A nanobody against a HARE-type helix-turn-helix domain

The surface this nanobody covers is mostly helix, with a little adjoining loop, and it mixes exposed aromatic and hydrophobic side chains with charged ones. It belongs to an HTH HARE-type domain-containing protein from Eubacteriales.

Target sequence: MSEFDQFLDIQREIAEATLKIIDKYKGEEAPKKQRTYKLNLVEDILRSAGKPLHISEIIEIAERRFNVTLERDSIVSALVKKVKVGQKFIRTAPNTFSLKKGDGHD

Starting nanobody: QVQLQESGGGLVQPGGSLRLSCAASGTTFRDNLVGWYRQAPGKERELVASINPDGKLSYAESVEGRFTISRDNVKNTLYLQMNSLKPEDTAMYYCRDYSDNSWGQGTQVTVSS

Predicted complex (target, then binder):
């Protein structure tokens, strides 16, 4: 590999990093997108489990299976908000969540 | 609106290889949680492989060392390279993008002697 090819590879990496920074500064949508995928991940974790899970279990699965760190207070706040408006989730015990009835099997 | 299109499935003998592709519109795979799932007849969908927003890879234990997930950010395409295929890998394979809770239509992989 030529020194020029190595230089171009480095410039490509810099350009990609720059675009990521620009997207962050331009996008009011970035915080919404990040929050959305985490709740969708929690939904899939609960659906695969088929039973209520404590928040600590949900966090462990997200890290082990997906390499995603869920910040506990942030994700609990988001889940509680959905529970209060009756969307997708229910709280079955302290810090324990499942999918709203009708999404699971009896 | 997000649309995902899987391709590359087919019939292959044990020990063979296939490469699955997933083309996306209405979303970008860059910096998203994305992955591949599979569903055998009569079974639940199971996670096969994923790429987290930071680019870290994860694999189901049953496919680790044989399957490789990758992403081409220029083509906005997700790939699954499947080597050393076994009959138990037979399933419908689905592409997944967590930013919009999207699924594709699936591509069938059949491994039989």
């Amino acid at each position: 590999m030529s020194e020029f090819d190595q230089f171009l590879d480095i410039q490509r990496e810099i350009a990609e990093a720059t675009l990521k920074i620009i997207d962050k500064y331009k996008g009011e949508e970035a915080p919404k997108k990040q929050r959305t995928y985490k709740l969708n991940l929690v939904e899939d974790i609960l659906r695969s489990a088929g039973k209520p899970l404590h928040i600590s279990e949900i966090i462990e699965i997200a890290e082990r299976r997906f390499n995603v760190t869920l910040e506990r207070d942030s994700i609990v706040s988001a889940l509680v908000k959905k529970v209060k408006v009756g969307q997708k989730f229910i709280r079955t015990a302290p810090n324990t969540f499942s999918l709203k009835k009708g999404d699971g099997h009896d | 609106q997000v649309q995902l299109q899987e391709s590359g499935g087919g019939l292959v003998q044990p020990g063979g290889s296939l490469r699955l592709s997933c083309a996306a519109s209405g979303t970008t795979f860059r910096d998203n949680l994305v992955g591949w799932y599979r569903q055998a007849p009569g079974k639940e969908r199971e996670l096969v492989a994923s790429i987290n927003p930071d680019g870290k890879l994860s694999y189901a234990e049953s496919v680790e060392g044989r399957f490789t997930i990758s992403r081409d950010n220029v083509k906005n395409t997700l790939y699954l390279q499947m080597n050393s295929l076994k009959p138990e890998d037979t399933a419908m394979y689905y592409c997944r993008d967590y930013s919009d809770n999207s699924w594709g239509q699936g591509t069938q992989v059949t491994v039989s002697s």

Residues are numbered sequentially along each chain, without an antibody numbering scheme. All structures and outcomes here come from computation, not from experiment.

At the start, the nanobody's Leu33, in CDR1, rests against the target's Tyr37, Leu41, Phe66 and Val68. CDR2 runs alongside the target's Arg65 and Asn67. From CDR3, Arg96 forms a salt bridge with the target's Asp44, while Tyr98 lies against the helix carrying Tyr37, Asn40, Leu41 and Asp44. Every edit is made in the nanobody, and each mutant is built from, and compared with, the best design so far.

Changing aspartate 31 to asparagine and serine 99 to tyrosine improves predicted binding. Position 31, in CDR1, has no steady target contact with either residue. In CDR3, Ser99 touches the target's Lys33, whereas tyrosine lies against Gln34 and Tyr37 and hydrogen-bonds to Gln34. The nanobody's Asp100 also gains a salt bridge to Lys33. The contacts point toward position 99, though this pair cannot separate the edits. Both are carried forward.

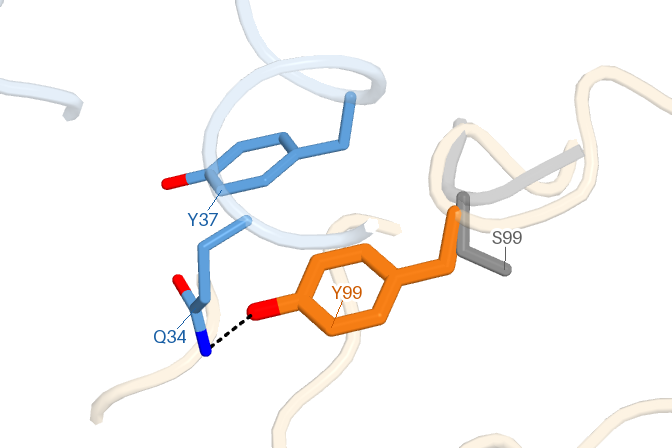
Serine 99 to tyrosine near the target's Gln34 and Tyr37, with the old binder laid onto the new pose, the old side chain gray, the new one orange and target residues blue. Here and below, any dashes link polar atoms that lie close in one sampled model; the text goes by what most predictions agree on, which may be fewer bonds.

Putting proline 53 to arginine and serine 58 to proline into the best design so far shifts predicted binding very unfavorably. In CDR2, Pro53 sits against the target's Tyr37; arginine instead reaches Glu28 and forms a salt bridge with Glu29. Pro58 gives up serine's hydrogen bond to the Arg65 backbone and only grazes the target. The nanobody's Leu33 also loses Leu41 and Val68, so the new charge pair seems poor compensation for a disturbed hydrophobic patch.

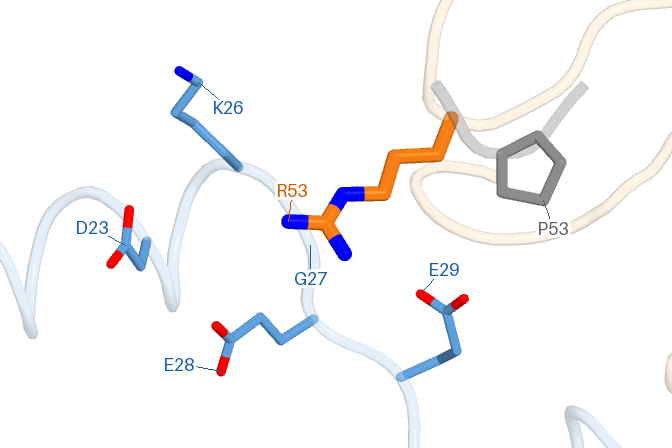
Proline 53 to arginine near the target's Glu28 and Glu29, with the old binder laid onto the new pose.

Under tyrosine 99 to serine, modelled binding is worse. Serine returns to the target's Lys33, giving up Gln34 and Tyr37, and the nanobody's Asp100 loses its salt bridge. Because Asn31 is still present, this mutant shows that tyrosine contributes in its own right, perhaps by reaching more of the helix face.

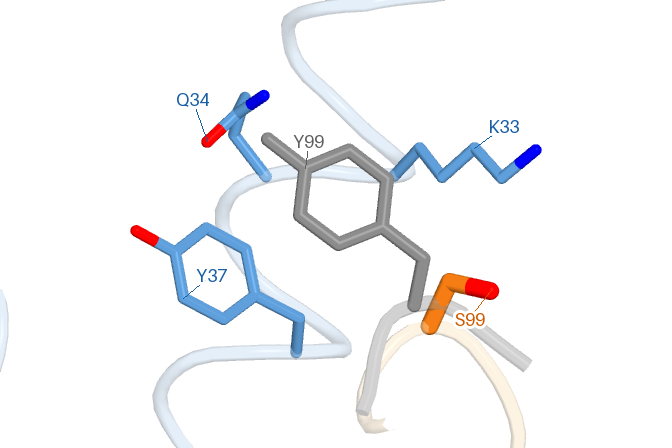
Tyrosine 99 to serine, with the target's Lys33, Gln34 and Tyr37.

Combining leucine 57 to threonine with tyrosine 99 to serine weakens predicted binding. Position 57, in CDR2, hydrogen-bonds to the target's Asn67 through its backbone, which threonine does too. Ser99 only brushes the target, and the salt bridge from the nanobody's Asp100 is gone. Serine alone could account for the decline.

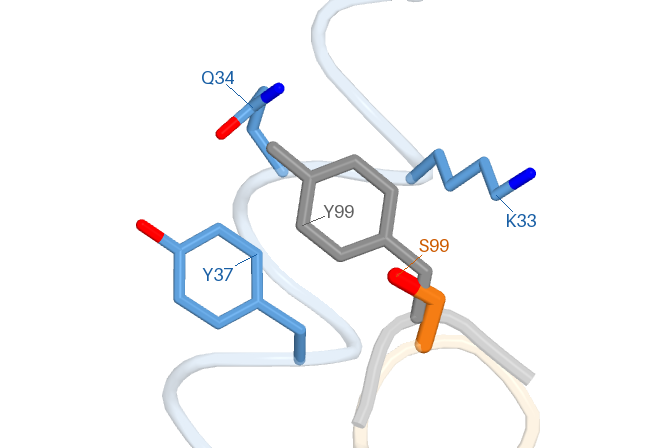
Tyrosine 99 to serine in the double mutant, with the target's Lys33, Gln34 and Tyr37.

On its own, serine 58 to proline moves computed binding in an unfavorable direction. Proline trades the hydrogen bond to the target's Arg65 backbone for contact with Phe66 and Asn67. The nanobody's Leu57 loses its hydrogen bond to Asn67 and Leu33 loses Phe66, although CDR1 picks up contacts with Lys33. Proline restricts the backbone and lacks an amide hydrogen, which may distort this stretch of CDR2.

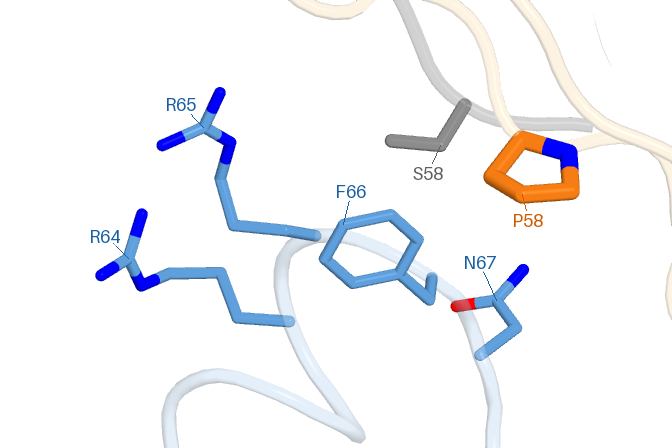
Serine 58 to proline beside the target's Arg65, Phe66 and Asn67.

With asparagine 101 to threonine, expected binding is worse. Both side chains touch the target's Asn40 from CDR3, but the nanobody's neighboring Asp100 loses its salt bridge to Lys33. Threonine branches close to the backbone and may nudge the loop, though the contacts say little about the cause.

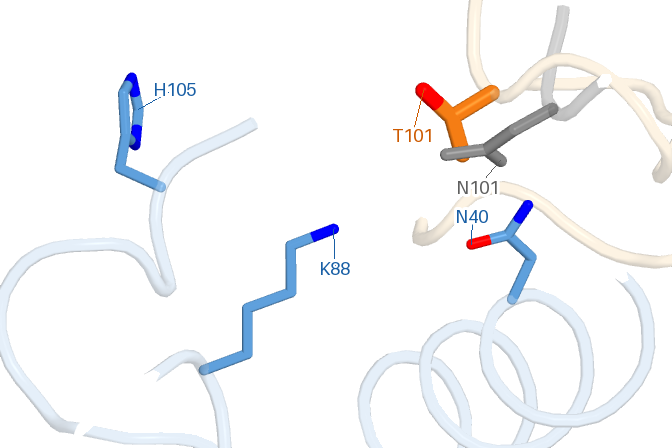
Asparagine 101 to threonine, with the target's Asn40, Lys88 and His105.

The pair asparagine 52 to alanine and asparagine 101 to tyrosine weakens modelled binding. In CDR2, alanine still touches the target's Asn67 but cannot make asparagine's hydrogen bond to its backbone. Tyr101 spreads from the target's Asn40 onto Glu43 and Asp44, while the nanobody's Asp100 loses Lys33. Covering more surface brings no net benefit here, and either edit could be responsible.

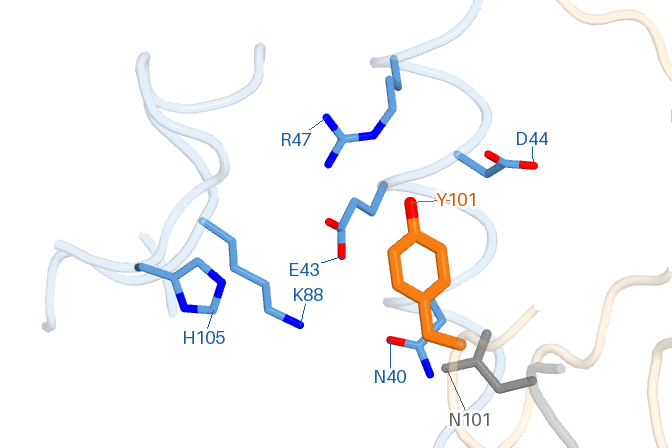
Asparagine 101 to tyrosine near the target's Asn40, Glu43 and Asp44.

Arginine 96 to glycine, placed in the best design so far, shifts predicted binding unfavorably. The salt bridge to the target's Asp44 disappears, and glycine makes no steady contact in its place. The simplest inference is that this acidic spot wants a positive partner, though glycine may also loosen the base of CDR3.

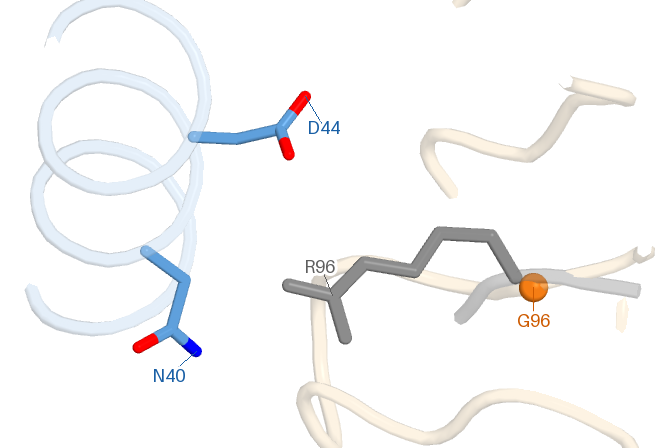
Arginine 96 to glycine, with the target's Asn40 and Asp44.

Under tyrosine 98 to isoleucine plus asparagine 101 to leucine, computed binding is far worse. The mutant has no reliable pose from which to read new contacts. In the best design so far, Tyr98 touches the target's Tyr37, Asn40, Leu41, Asp44 and Phe66, and hydrogen-bonds to Asn40 through its backbone and to Asp44. Isoleucine has neither the ring nor the hydroxyl, a plausible cause, but the edit beside the target's Asn40 at position 101 may share the blame.

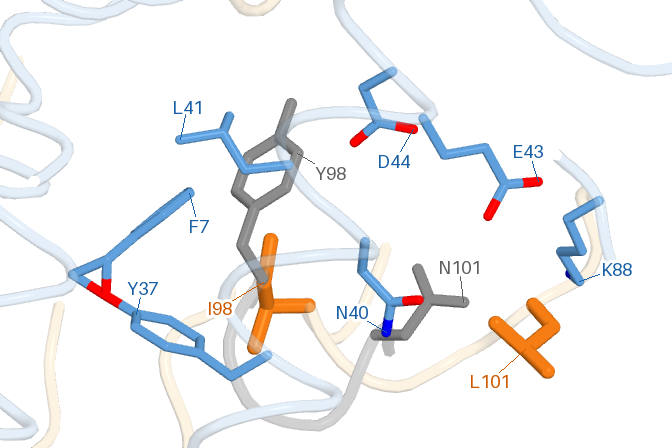
Tyrosine 98 to isoleucine and asparagine 101 to leucine, with target residues including Tyr37, Asn40, Leu41 and Asp44.

Changing leucine 33 to phenylalanine and tyrosine 98 to serine greatly weakens predicted binding. Again the nanobody cannot be placed with confidence. Both original residues lean on the target's Tyr37, Leu41 and Phe66. Phenylalanine might crowd that patch and serine might leave it uncovered, but the two effects cannot be told apart.

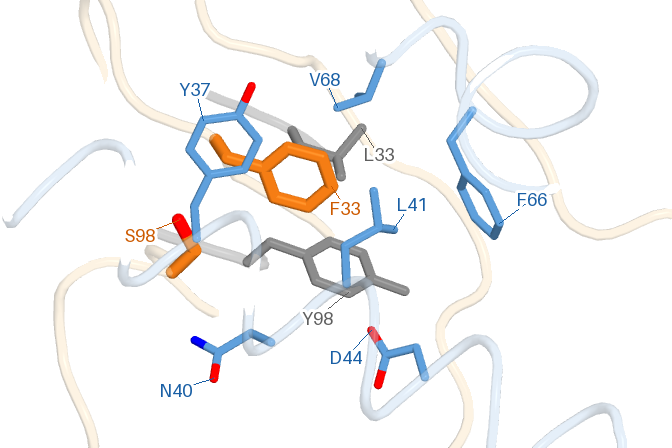
Tyrosine 98 to serine and leucine 33 to phenylalanine, with target residues including Tyr37, Leu41, Phe66 and Val68.

Introducing asparagine 52 to leucine shifts modelled binding the unfavorable way. Leucine keeps touching the target's Asn67 but loses the hydrogen bond to its backbone. The nanobody's Leu33 comes away from Phe66 and Val68, and Lys56 from Asn67, although Asn101 gains a hydrogen bond to Glu43. A bulky nonpolar group seems to sit awkwardly against this polar loop and unsettle its neighbors.

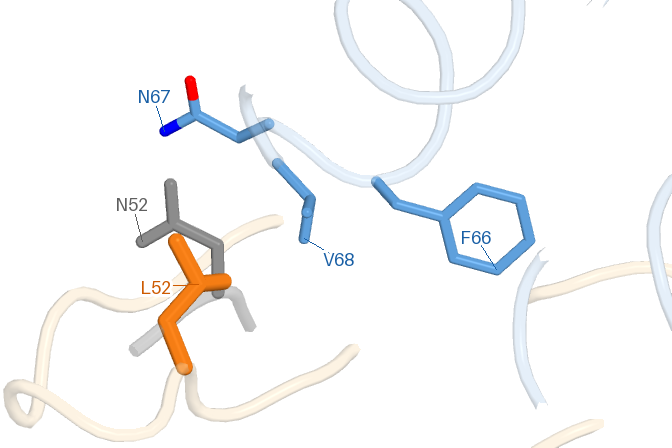
Asparagine 52 to leucine beside the target's Phe66, Asn67 and Val68.

With tyrosine 99 to asparagine, predicted binding is better, and the edit is carried forward. Asparagine keeps contact with the target's Tyr37 but drops Gln34, and the nanobody's Asp100 loses its salt bridge to Lys33. These contacts do not explain the gain. They do show that the salt bridge is dispensable, so its loss is a doubtful explanation for earlier declines. What asparagine and tyrosine share, and serine lacks, is steady contact with Tyr37.

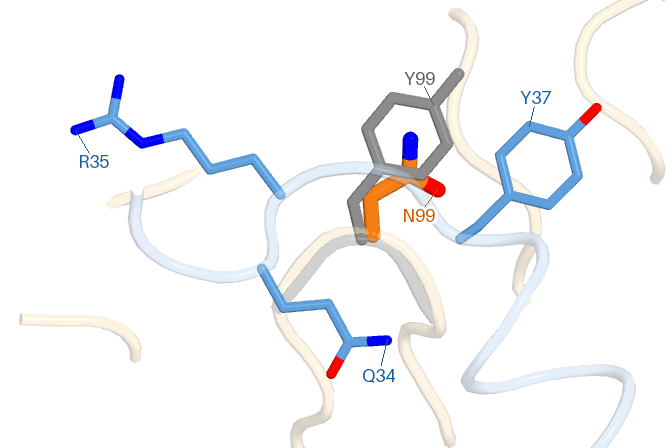
Tyrosine 99 to asparagine, with the target's Gln34, Arg35 and Tyr37.

Pairing asparagine 52 to isoleucine with asparagine 99 to serine sharply weakens expected binding. Isoleucine touches the target's Asn67 and Val68 without the hydrogen bond. Ser99 swaps Tyr37 for Lys33, and the nanobody's Tyr98 loses Phe66. Both edits resemble earlier unfavorable ones, so both may contribute.

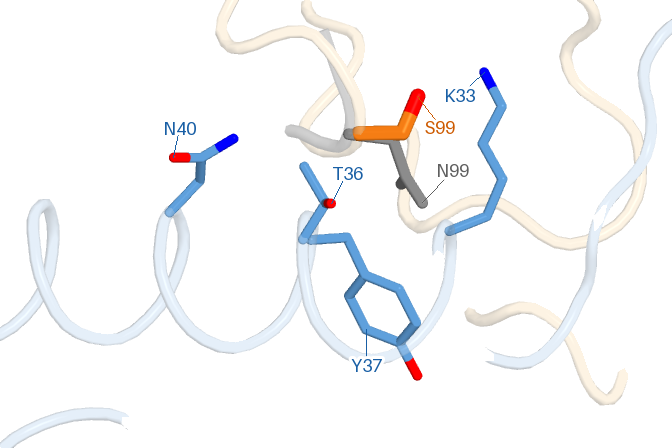
Asparagine 99 to serine near the target's Lys33 and Tyr37, with the old binder laid onto the new pose.

Asparagine 52 to methionine and asparagine 101 to tyrosine, added to the best design so far, shift computed binding very unfavorably. No dependable pose emerges. The original asparagines meet the target's Asn67 and Asn40, respectively. Larger side chains at both places may keep the nanobody from seating, but there are no new contacts to check this against.

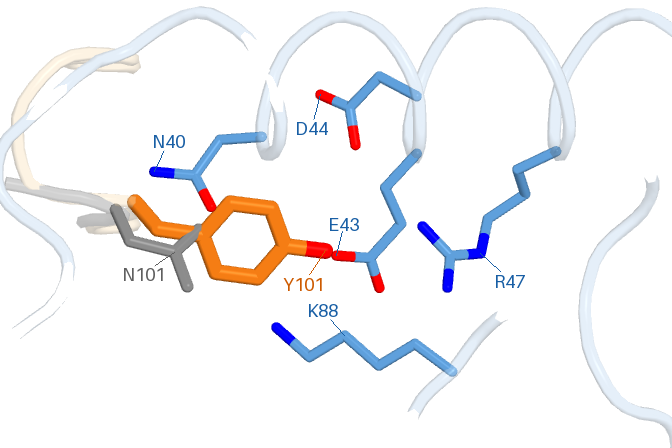
Asparagine 101 to tyrosine near the target's Asn40, Glu43 and Asp44, with the mutant laid onto the earlier design's pose.

Under arginine 96 to proline with asparagine 99 to tryptophan, modelled binding is far worse. This mutant's placement is also uncertain. Proline removes the charge that pairs with the target's Asp44 and constrains the base of CDR3, while tryptophan puts a large ring where asparagine touches Tyr37. Since tyrosine is tolerated at position 99, bulk alone is not an obvious culprit.

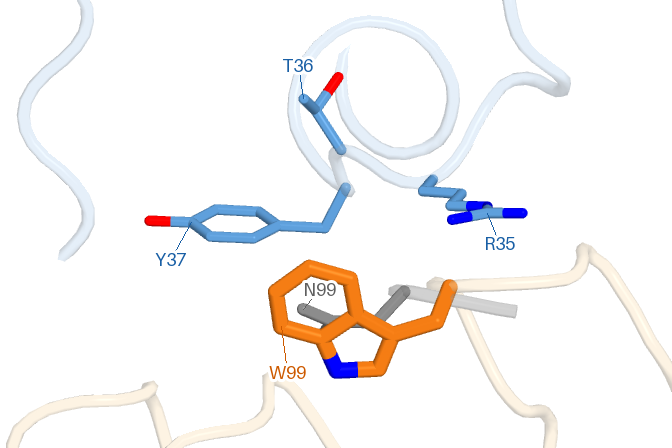
Asparagine 99 to tryptophan near the target's Thr36 and Tyr37, with the mutant laid onto the earlier design's pose.

Changing asparagine 52 to serine and serine 58 to phenylalanine improves predicted binding, and both edits are carried forward. Ser52 stays against the target's Asn67, and Phe58 lies against Arg65. Both positions give up their hydrogen bonds to the target's backbone, so neither bond is essential. An aromatic ring suits arginine's long chain and flat charged tip, and small, polar serine may fit easily by the loop. Neither edit can be credited alone.

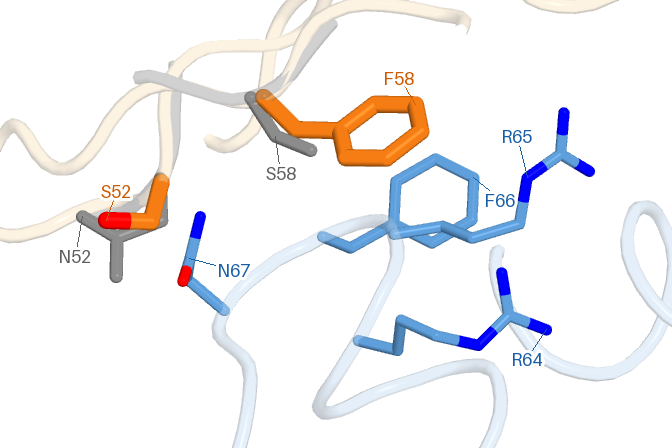
Serine 58 to phenylalanine and asparagine 52 to serine beside the target's Arg65, Phe66 and Asn67, with the old binder laid onto the new pose.

Phenylalanine 58 to tyrosine leaves predicted binding about where it was, and phenylalanine stays. Either ring rests against the target's Arg65. The added hydroxyl makes no new hydrogen bond to the target, which suggests that the shared ring is what this position uses.

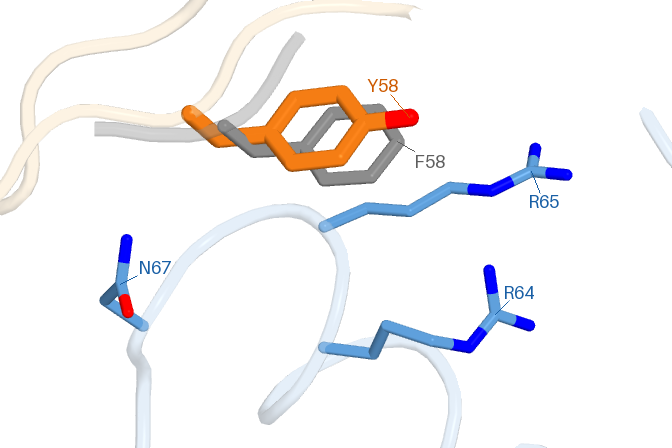
Phenylalanine 58 to tyrosine, with the target's Arg64, Arg65 and Asn67.

The best design overall carries aspartate 31 to asparagine, asparagine 52 to serine, serine 58 to phenylalanine and serine 99 to asparagine. It is predicted to bind far better than the start, with a confidently modelled interface.

Final nanobody: QVQLQESGGGLVQPGGSLRLSCAASGTTFRNNLVGWYRQAPGKERELVASISPDGKLFYAESVEGRFTISRDNVKNTLYLQMNSLKPEDTAMYYCRDYNDNSWGQGTQVTVSS

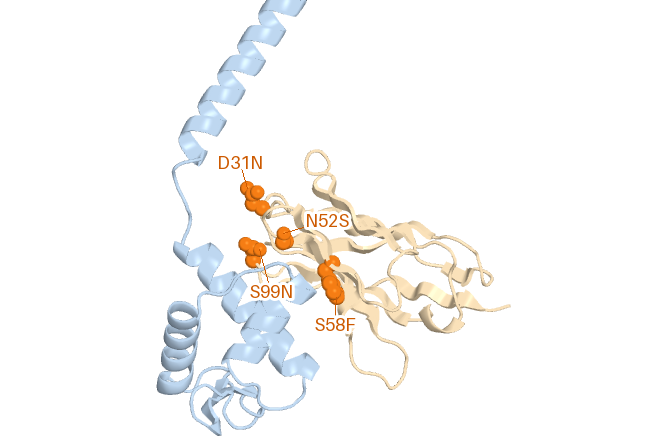
The whole final complex, with the target pale blue, the nanobody pale orange and side chains that differ from the start as orange spheres.

The predictions favor a nanobody that keeps Leu33 and Tyr98 over the target's hydrophobic patch of Tyr37, Leu41 and Phe66, although these two are only ever edited alongside other changes. They favor the positive charge of Arg96 opposite the target's Asp44, which Tyr98 also hydrogen-bonds. Position 99 does best with a side chain that reaches the target's Tyr37, asparagine ahead of tyrosine, and position 101 does best left as asparagine beside Asn40.

Along CDR2, the favored combination is a small polar residue at 52 and phenylalanine or tyrosine at 58 against the target's Arg65, with the backbone at 57 still bonded to Asn67. The predictions argue against proline at 58, bulky nonpolar residues at 52, serine at 99, removing the charge at 96, and gaining contacts at the rim while loosening the hold on the hydrophobic patch.